The starting design was a 123-residue nanobody (VHH) that set all three CDR loops against subunit F of a eukaryotic V-type proton ATPase, on a surface formed by helices, a strand and nearby loops.

Target: MSTQSFKDRNLLAVIGDEDTITGMLLAGIGQIGDHGKKNFLVVDTKTQVSTIEASFEEFTERNDIAILLINQHIAEKIRPTVDKYSQAFPALLEIPSKDHPYDPAKDSILKRVQKLFGE

Starting nanobody: QVQLVETGGGLVQPGGSLRLSCTASGFTFMLYNMYWVRQAPGKGLEWLSEISFNGNSTSYADSVKGRFTISRDNAKNTLYLQMNSLQPDDTAVYFCAKDAGGTSSRDGSYDYWGQGTQVTVSS

Predicted complex (target, then binder):
């Protein structure tokens, strides 16, 4: 019996540090994936850039994710990949962390919007 | 300062049961998938079971499927393994292990494990 015949993107994914992801899960924002699959990657000082790249690619290729959040300081580690990202879905949002304030000058999406409006 | 401390091992007769516990500290337990592995005398490590960070998904090696049950209590930072119908071949040191923080679909690399608890099954 098929119970999952919907096309809507309704999941949120997060690439972030422990504090960011813990805060989102406690606030009820995190999503539970099938068979324990996480819709988040916890990035710490041991996490290799290749792991961050692979998770970014995985999350952006899924057709059930509507929004991908990434800490800006982590996005900086994969900036070329983030800068090339051009798909309408999932929406990519760079976010601050507790210890890394958001810098709008580094945000790839904001840079594109600013260029379009002559800023 | 990640610490994983296994308890609950001991000597048990064939057909008996044990419940192992693993108490975690030094990291945010609820973010990580957790594993049970064992090492029999003179053998390599054997993966036994995995449980997702939220406890909603479990998997087992064929050798223990139906006899062992993995569970977790995120409020107590504790992982459990209920072992039933124990056999002499289950004699081993049992370790809990913490996933490295990637998705479970990527690889099951463990970055920390405890000192283990001895389980001995013999008449």

Nothing here was measured: all structures and binding effects were predicted by computation. Residues are numbered sequentially along each chain, without an antibody numbering scheme.

In CDR1, T28 and Y32 hydrogen-bonded to target E18, and M30 lay against target L25 and L26. Binder L31 nestled among target E18, F40 and V42, with a backbone hydrogen bond to K38. In CDR2, F53 rested on target K38 and F40, and S57 on target H35. In CDR3, G102 made a backbone hydrogen bond to target K38, T103 contacted target F59, and Y112 hydrogen-bonded to target K46.

Each round modified the best design so far, called the parent sequence.

## Round 1: N54G+S57G

Given N54G+S57G, the model expected essentially unaltered binding. In CDR2, position 54 traded a faint contact with target I32 for a backbone hydrogen bond to D34, while position 57 lost its packing against target H35. Binder F53 also reached target L25, and binder D99 paired with target K38. Gains and losses may have cancelled, and the parent sequence was retained.

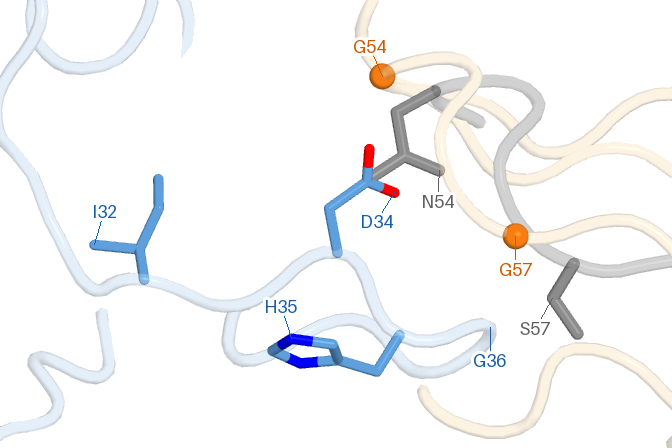
N54G+S57G near target I32, D34, H35 and G36, with old side chains gray, new ones orange and target residues blue. Here and below, any dashes link polar atoms that lie close in one sampled model; a bond that most other predictions lack is treated as absent in the text.

## Round 2: D99E+T103G

With D99E+T103G made in CDR3, recognition of the target was predicted to improve. D99 had only grazed target K38, whereas glutamate, one methylene longer, formed a salt bridge with it. G103 gave up the contact with target F59, and neighboring G102 exchanged its bond to K38 for a backbone-to-backbone hydrogen bond with target V42. Longer reach and a more flexible loop could both have helped, but neither substitution was tested alone. Both were carried forward.

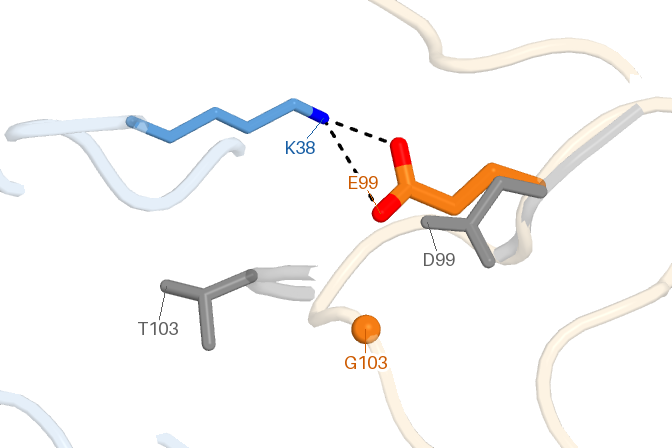
D99E+T103G beside target K38, with the old binder laid onto the new pose.

## Round 3: T28K+Y32R

T28K+Y32R, applied to this parent sequence, yielded a looser predicted binder. Both original CDR1 residues had hydrogen-bonded to target E18, and T28 had also leaned on target T22. Positive charges might seem suited to a glutamate, but the variant could not be placed reliably, so no replacement contacts could be assigned. The pair was dropped.

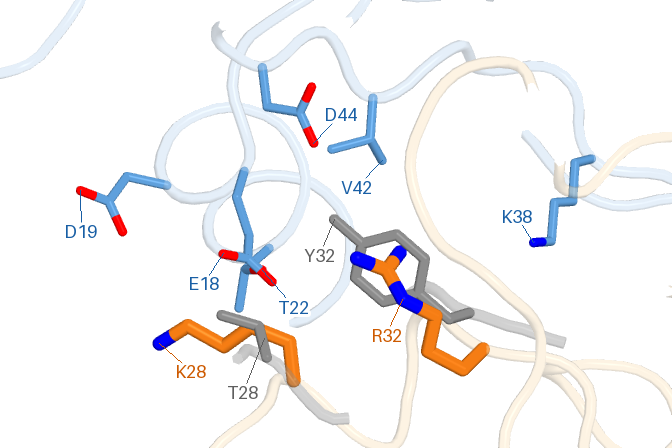
T28K+Y32R with target E18, D19, T22, K38, V42 and D44.

## Round 4: N33D

Given N33D in CDR1, the expected binding was about the same. Aspartate, like asparagine, only skimmed target K38 and formed no salt bridge. Binder Y32 lost its hydrogen bond to target E18 at no evident cost. The parent sequence kept N33.

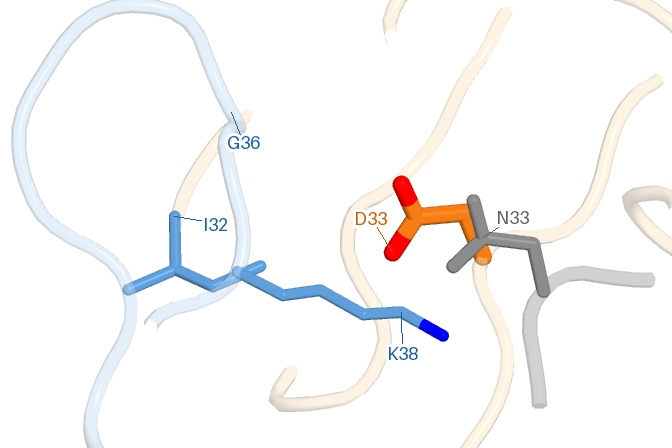
N33D near target I32, G36 and K38.

## Round 5: T28L

When T28L was made, predicted recognition deteriorated. Leucine removed the hydroxyl available to target E18, and the model found no dependable arrangement for the complex. A purely hydrocarbon side chain probably suited this polar patch poorly, and the substitution was discarded.

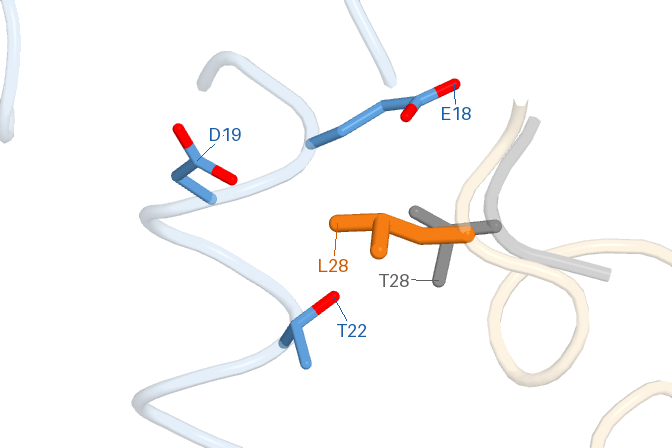
T28L beside target E18, D19 and T22.

## Round 6: L31N

L31N produced a far looser binder in the prediction. In CDR1, leucine had pressed against target E18 and V42 while making a backbone hydrogen bond to K38. The variant's placement was uncertain, but smaller, polar asparagine presumably could not replace that nonpolar packing. L31 stayed.

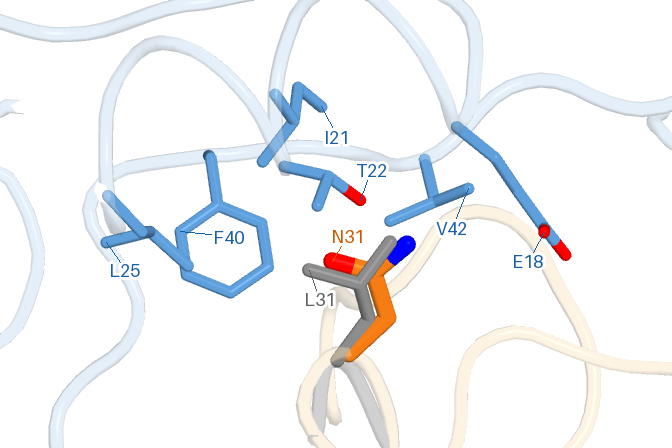
L31N laid onto the earlier design's pose, among target E18, I21, T22, L25, F40 and V42.

## Round 7: F27L+F53M

Given F27L+F53M, the model expected diminished binding. F27 in CDR1 had scarcely met target E18, whereas F53 in CDR2 had covered target G33, K38 and F40. Losing the latter ring could have cost packing, and losing the former could have altered the shape of CDR1. With two substitutions and no trustworthy pose, the cause remained unresolved, and neither was kept.

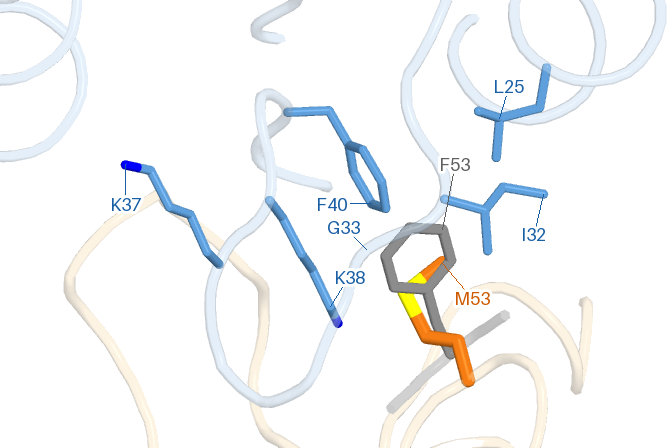
F53M among target L25, I32, G33, K37, K38 and F40.

## Round 8: L31Y

With L31Y in place, recognition was predicted to worsen. No reliable pose showed what became of leucine's contacts with target E18 and V42. Tyrosine fared less badly than asparagine had, suggesting that the site rewarded nonpolar surface but accommodated leucine's shape better than a bulky ring. The parent sequence stood.

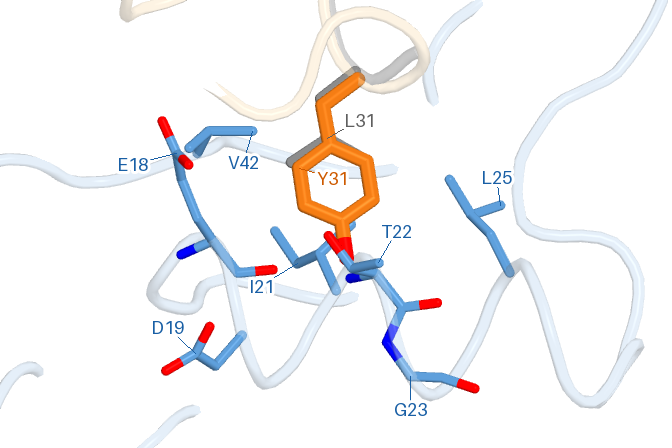
L31Y laid onto the earlier design's pose, near target E18, I21, T22, L25 and V42.

## Round 9: T28H

T28H, applied to the parent sequence, yielded a tighter predicted binder. Threonine's hydrogen bond to target E18 gave way to one with T22, and the imidazole lay across E18, D19 and T22. Binder L31 also gained contact with target I21. Histidine offers a flat packing surface together with polar nitrogens, which may explain why it suited this helix where leucine had not. H28 was carried forward.

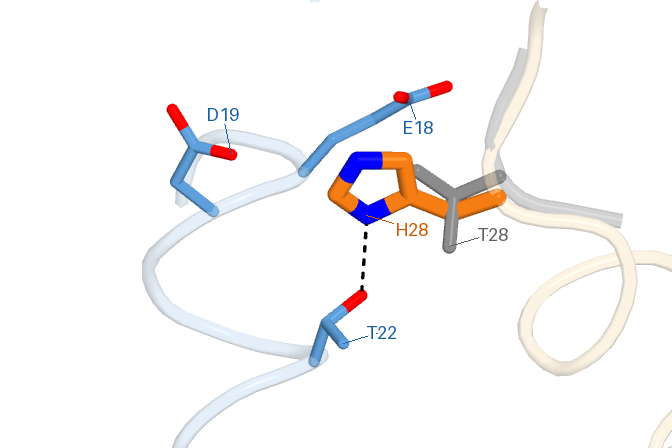
T28H beside target E18, D19 and T22.

## Round 10: F53R

Given F53R, the model expected greatly diminished binding. Phenylalanine had rested against target G33, G36, K38 and F40. Arginine contacted target L25 and F40 and hydrogen-bonded to the backbone of I32 and G33, while binder N54 gained a bond to target D34. However, the packing against K38 vanished, as did binder L31's backbone bond to it. The new polar contacts apparently could not repay these losses, and a positive charge near lysine may have added a penalty. F53 was retained.

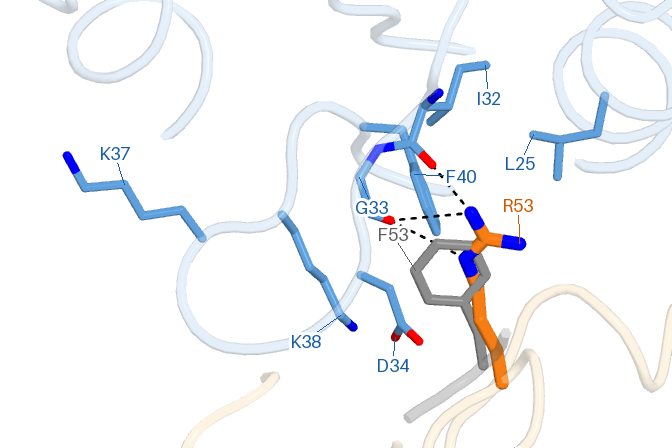
F53R among target L25, I32, G33, D34, K38 and F40.

## Round 11: Y32S

Once Y32S was made, predicted recognition deteriorated sharply. Tyrosine had both packed against and hydrogen-bonded to target E18, while serine merely brushed target K38. The nanobody shifted: its H28 gained a bond to target E18 but lost the T22 bond and D19 contact, and its L31 traded target I21 for F40. Since losing tyrosine's hydrogen bond had been tolerated in round 4, the ring's bulk was probably what steadied CDR1. Y32 stayed.

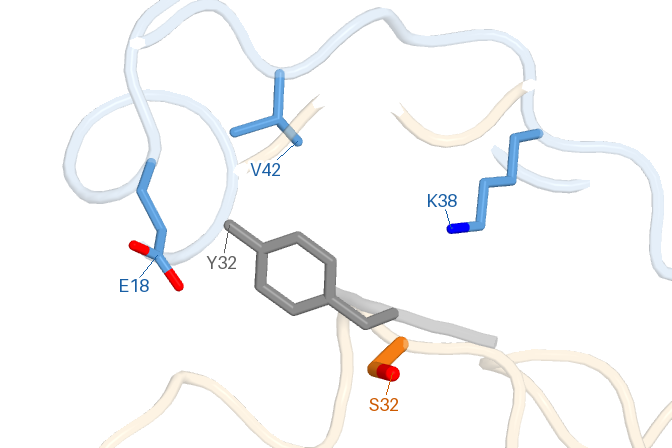
Y32S with target E18, K38 and V42.

## Round 12: F53Q

F53Q gave a binder computed to be looser than the parent sequence. Glutamine preserved the packing against target F40 but lost that against G33, G36 and K38. As with arginine, a flexible polar chain seemed a poor replacement for a broad aromatic face, and it was set aside.

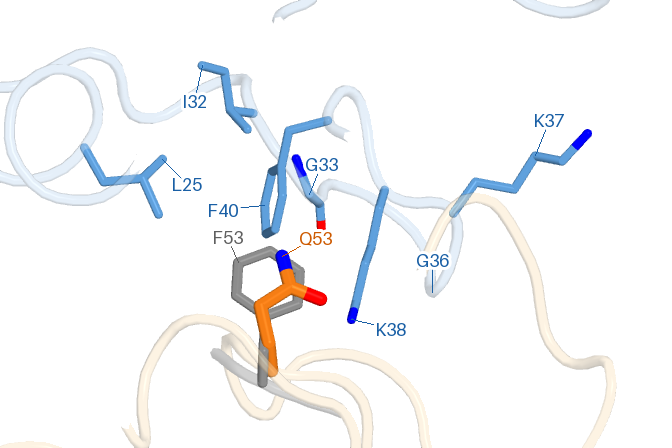
F53Q near target G33, G36, K38 and F40.

## Round 13: S57T

Given S57T, the model expected little change in binding. Serine had lightly touched target H35 and G36, and threonine just reached G36. The extra methyl group apparently found little to engage at this edge of CDR2, and the parent sequence kept S57.

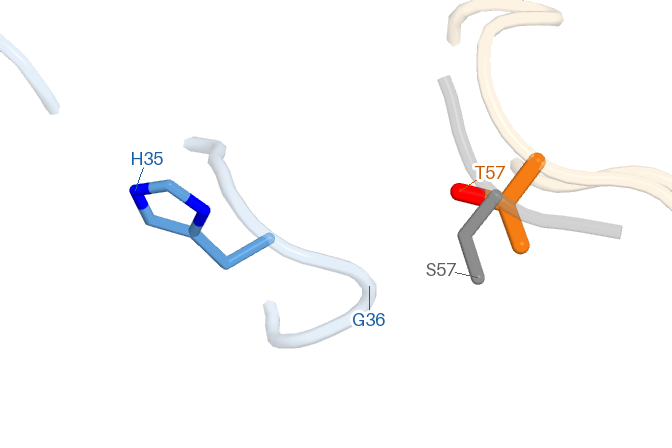
S57T beside target H35 and G36.

## Round 14: G102S

With G102S made in CDR3, recognition was predicted to improve. Glycine had bonded to target V42 backbone to backbone. Serine also hydrogen-bonded to the V42 backbone and added a bond to target T47. Elsewhere, binder L31 gained packing against target F40, while binder Y112 lost its bond to target K46. A small hydroxyl plausibly added a polar link without crowding the strand. S102 entered the parent sequence.

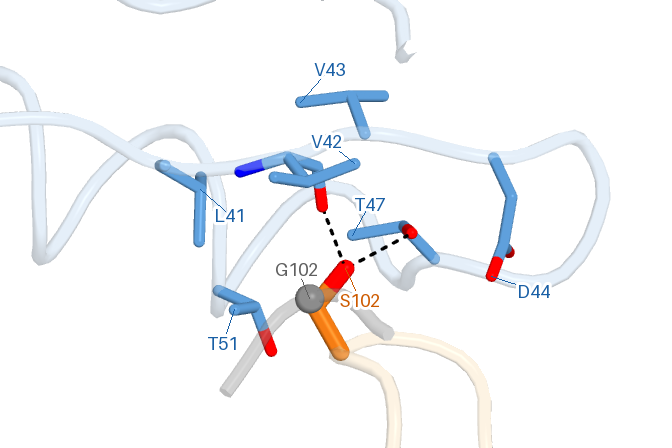
G102S along target L41, V42, V43, D44, T47 and T51.

## Round 15: S102F

S102F, applied to this binder, yielded far looser predicted binding. Phenylalanine leaned on target L41, but the hydrogen bonds to V42 and T47 were gone. The ring lacked a hydroxyl and was probably too large for the close approach that glycine and serine allowed. S102 was kept.

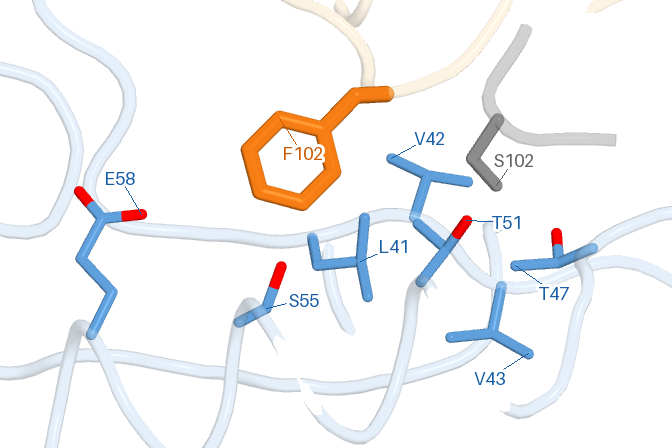
S102F near target L41, V42, V43, T47 and T51.

## The final design and what the target favored

The best design came from round 14 and carried T28H+D99E+G102S+T103G. Its predicted binding was far better than that of the starting nanobody, with moderate confidence in the modelled interface.

Final nanobody: QVQLVETGGGLVQPGGSLRLSCTASGFHFMLYNMYWVRQAPGKGLEWLSEISFNGNSTSYADSVKGRFTISRDNAKNTLYLQMNSLQPDDTAVYFCAKEAGSGSSRDGSYDYWGQGTQVTVSS

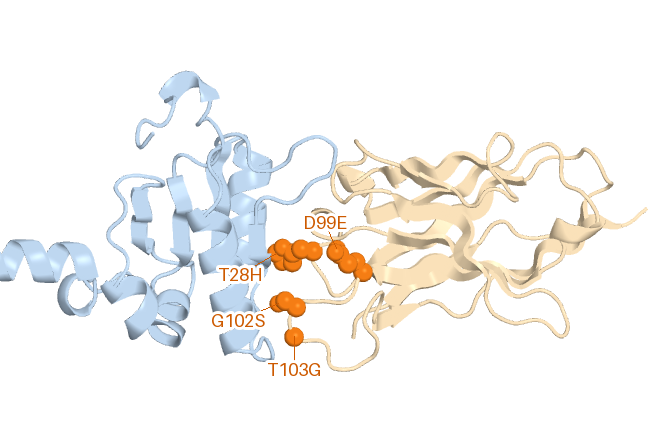
The final complex, with the target pale blue, the binder pale orange and side chains that differ from the start as orange spheres.

The predictions favored a CDR1 fitted closely to the target's helical surface from E18 to L26. That meant a polar ring at binder position 28, where histidine hydrogen-bonded to target D19 and T22 in the final model, leucine at 31 against target E18, I21, F40 and V42, and tyrosine at 32 beside E18. Binder M30 covered target L25 and L26, although it was never varied.

In CDR2, they favored phenylalanine at 53 against target L25, K38 and F40, while positions 54 and 57 tolerated the substitutions tried. In CDR3, they favored a small hydrogen-bonding side chain at 102 for target V42 and T47, and glutamate at 99 for target K38, tested only together with glycine at 103.

They disfavored leucine at binder position 28, paired positive charges at 28 and 32, a polar or bulky replacement at 31, a small residue at 32, flexible polar chains at 53 and a large ring at 102.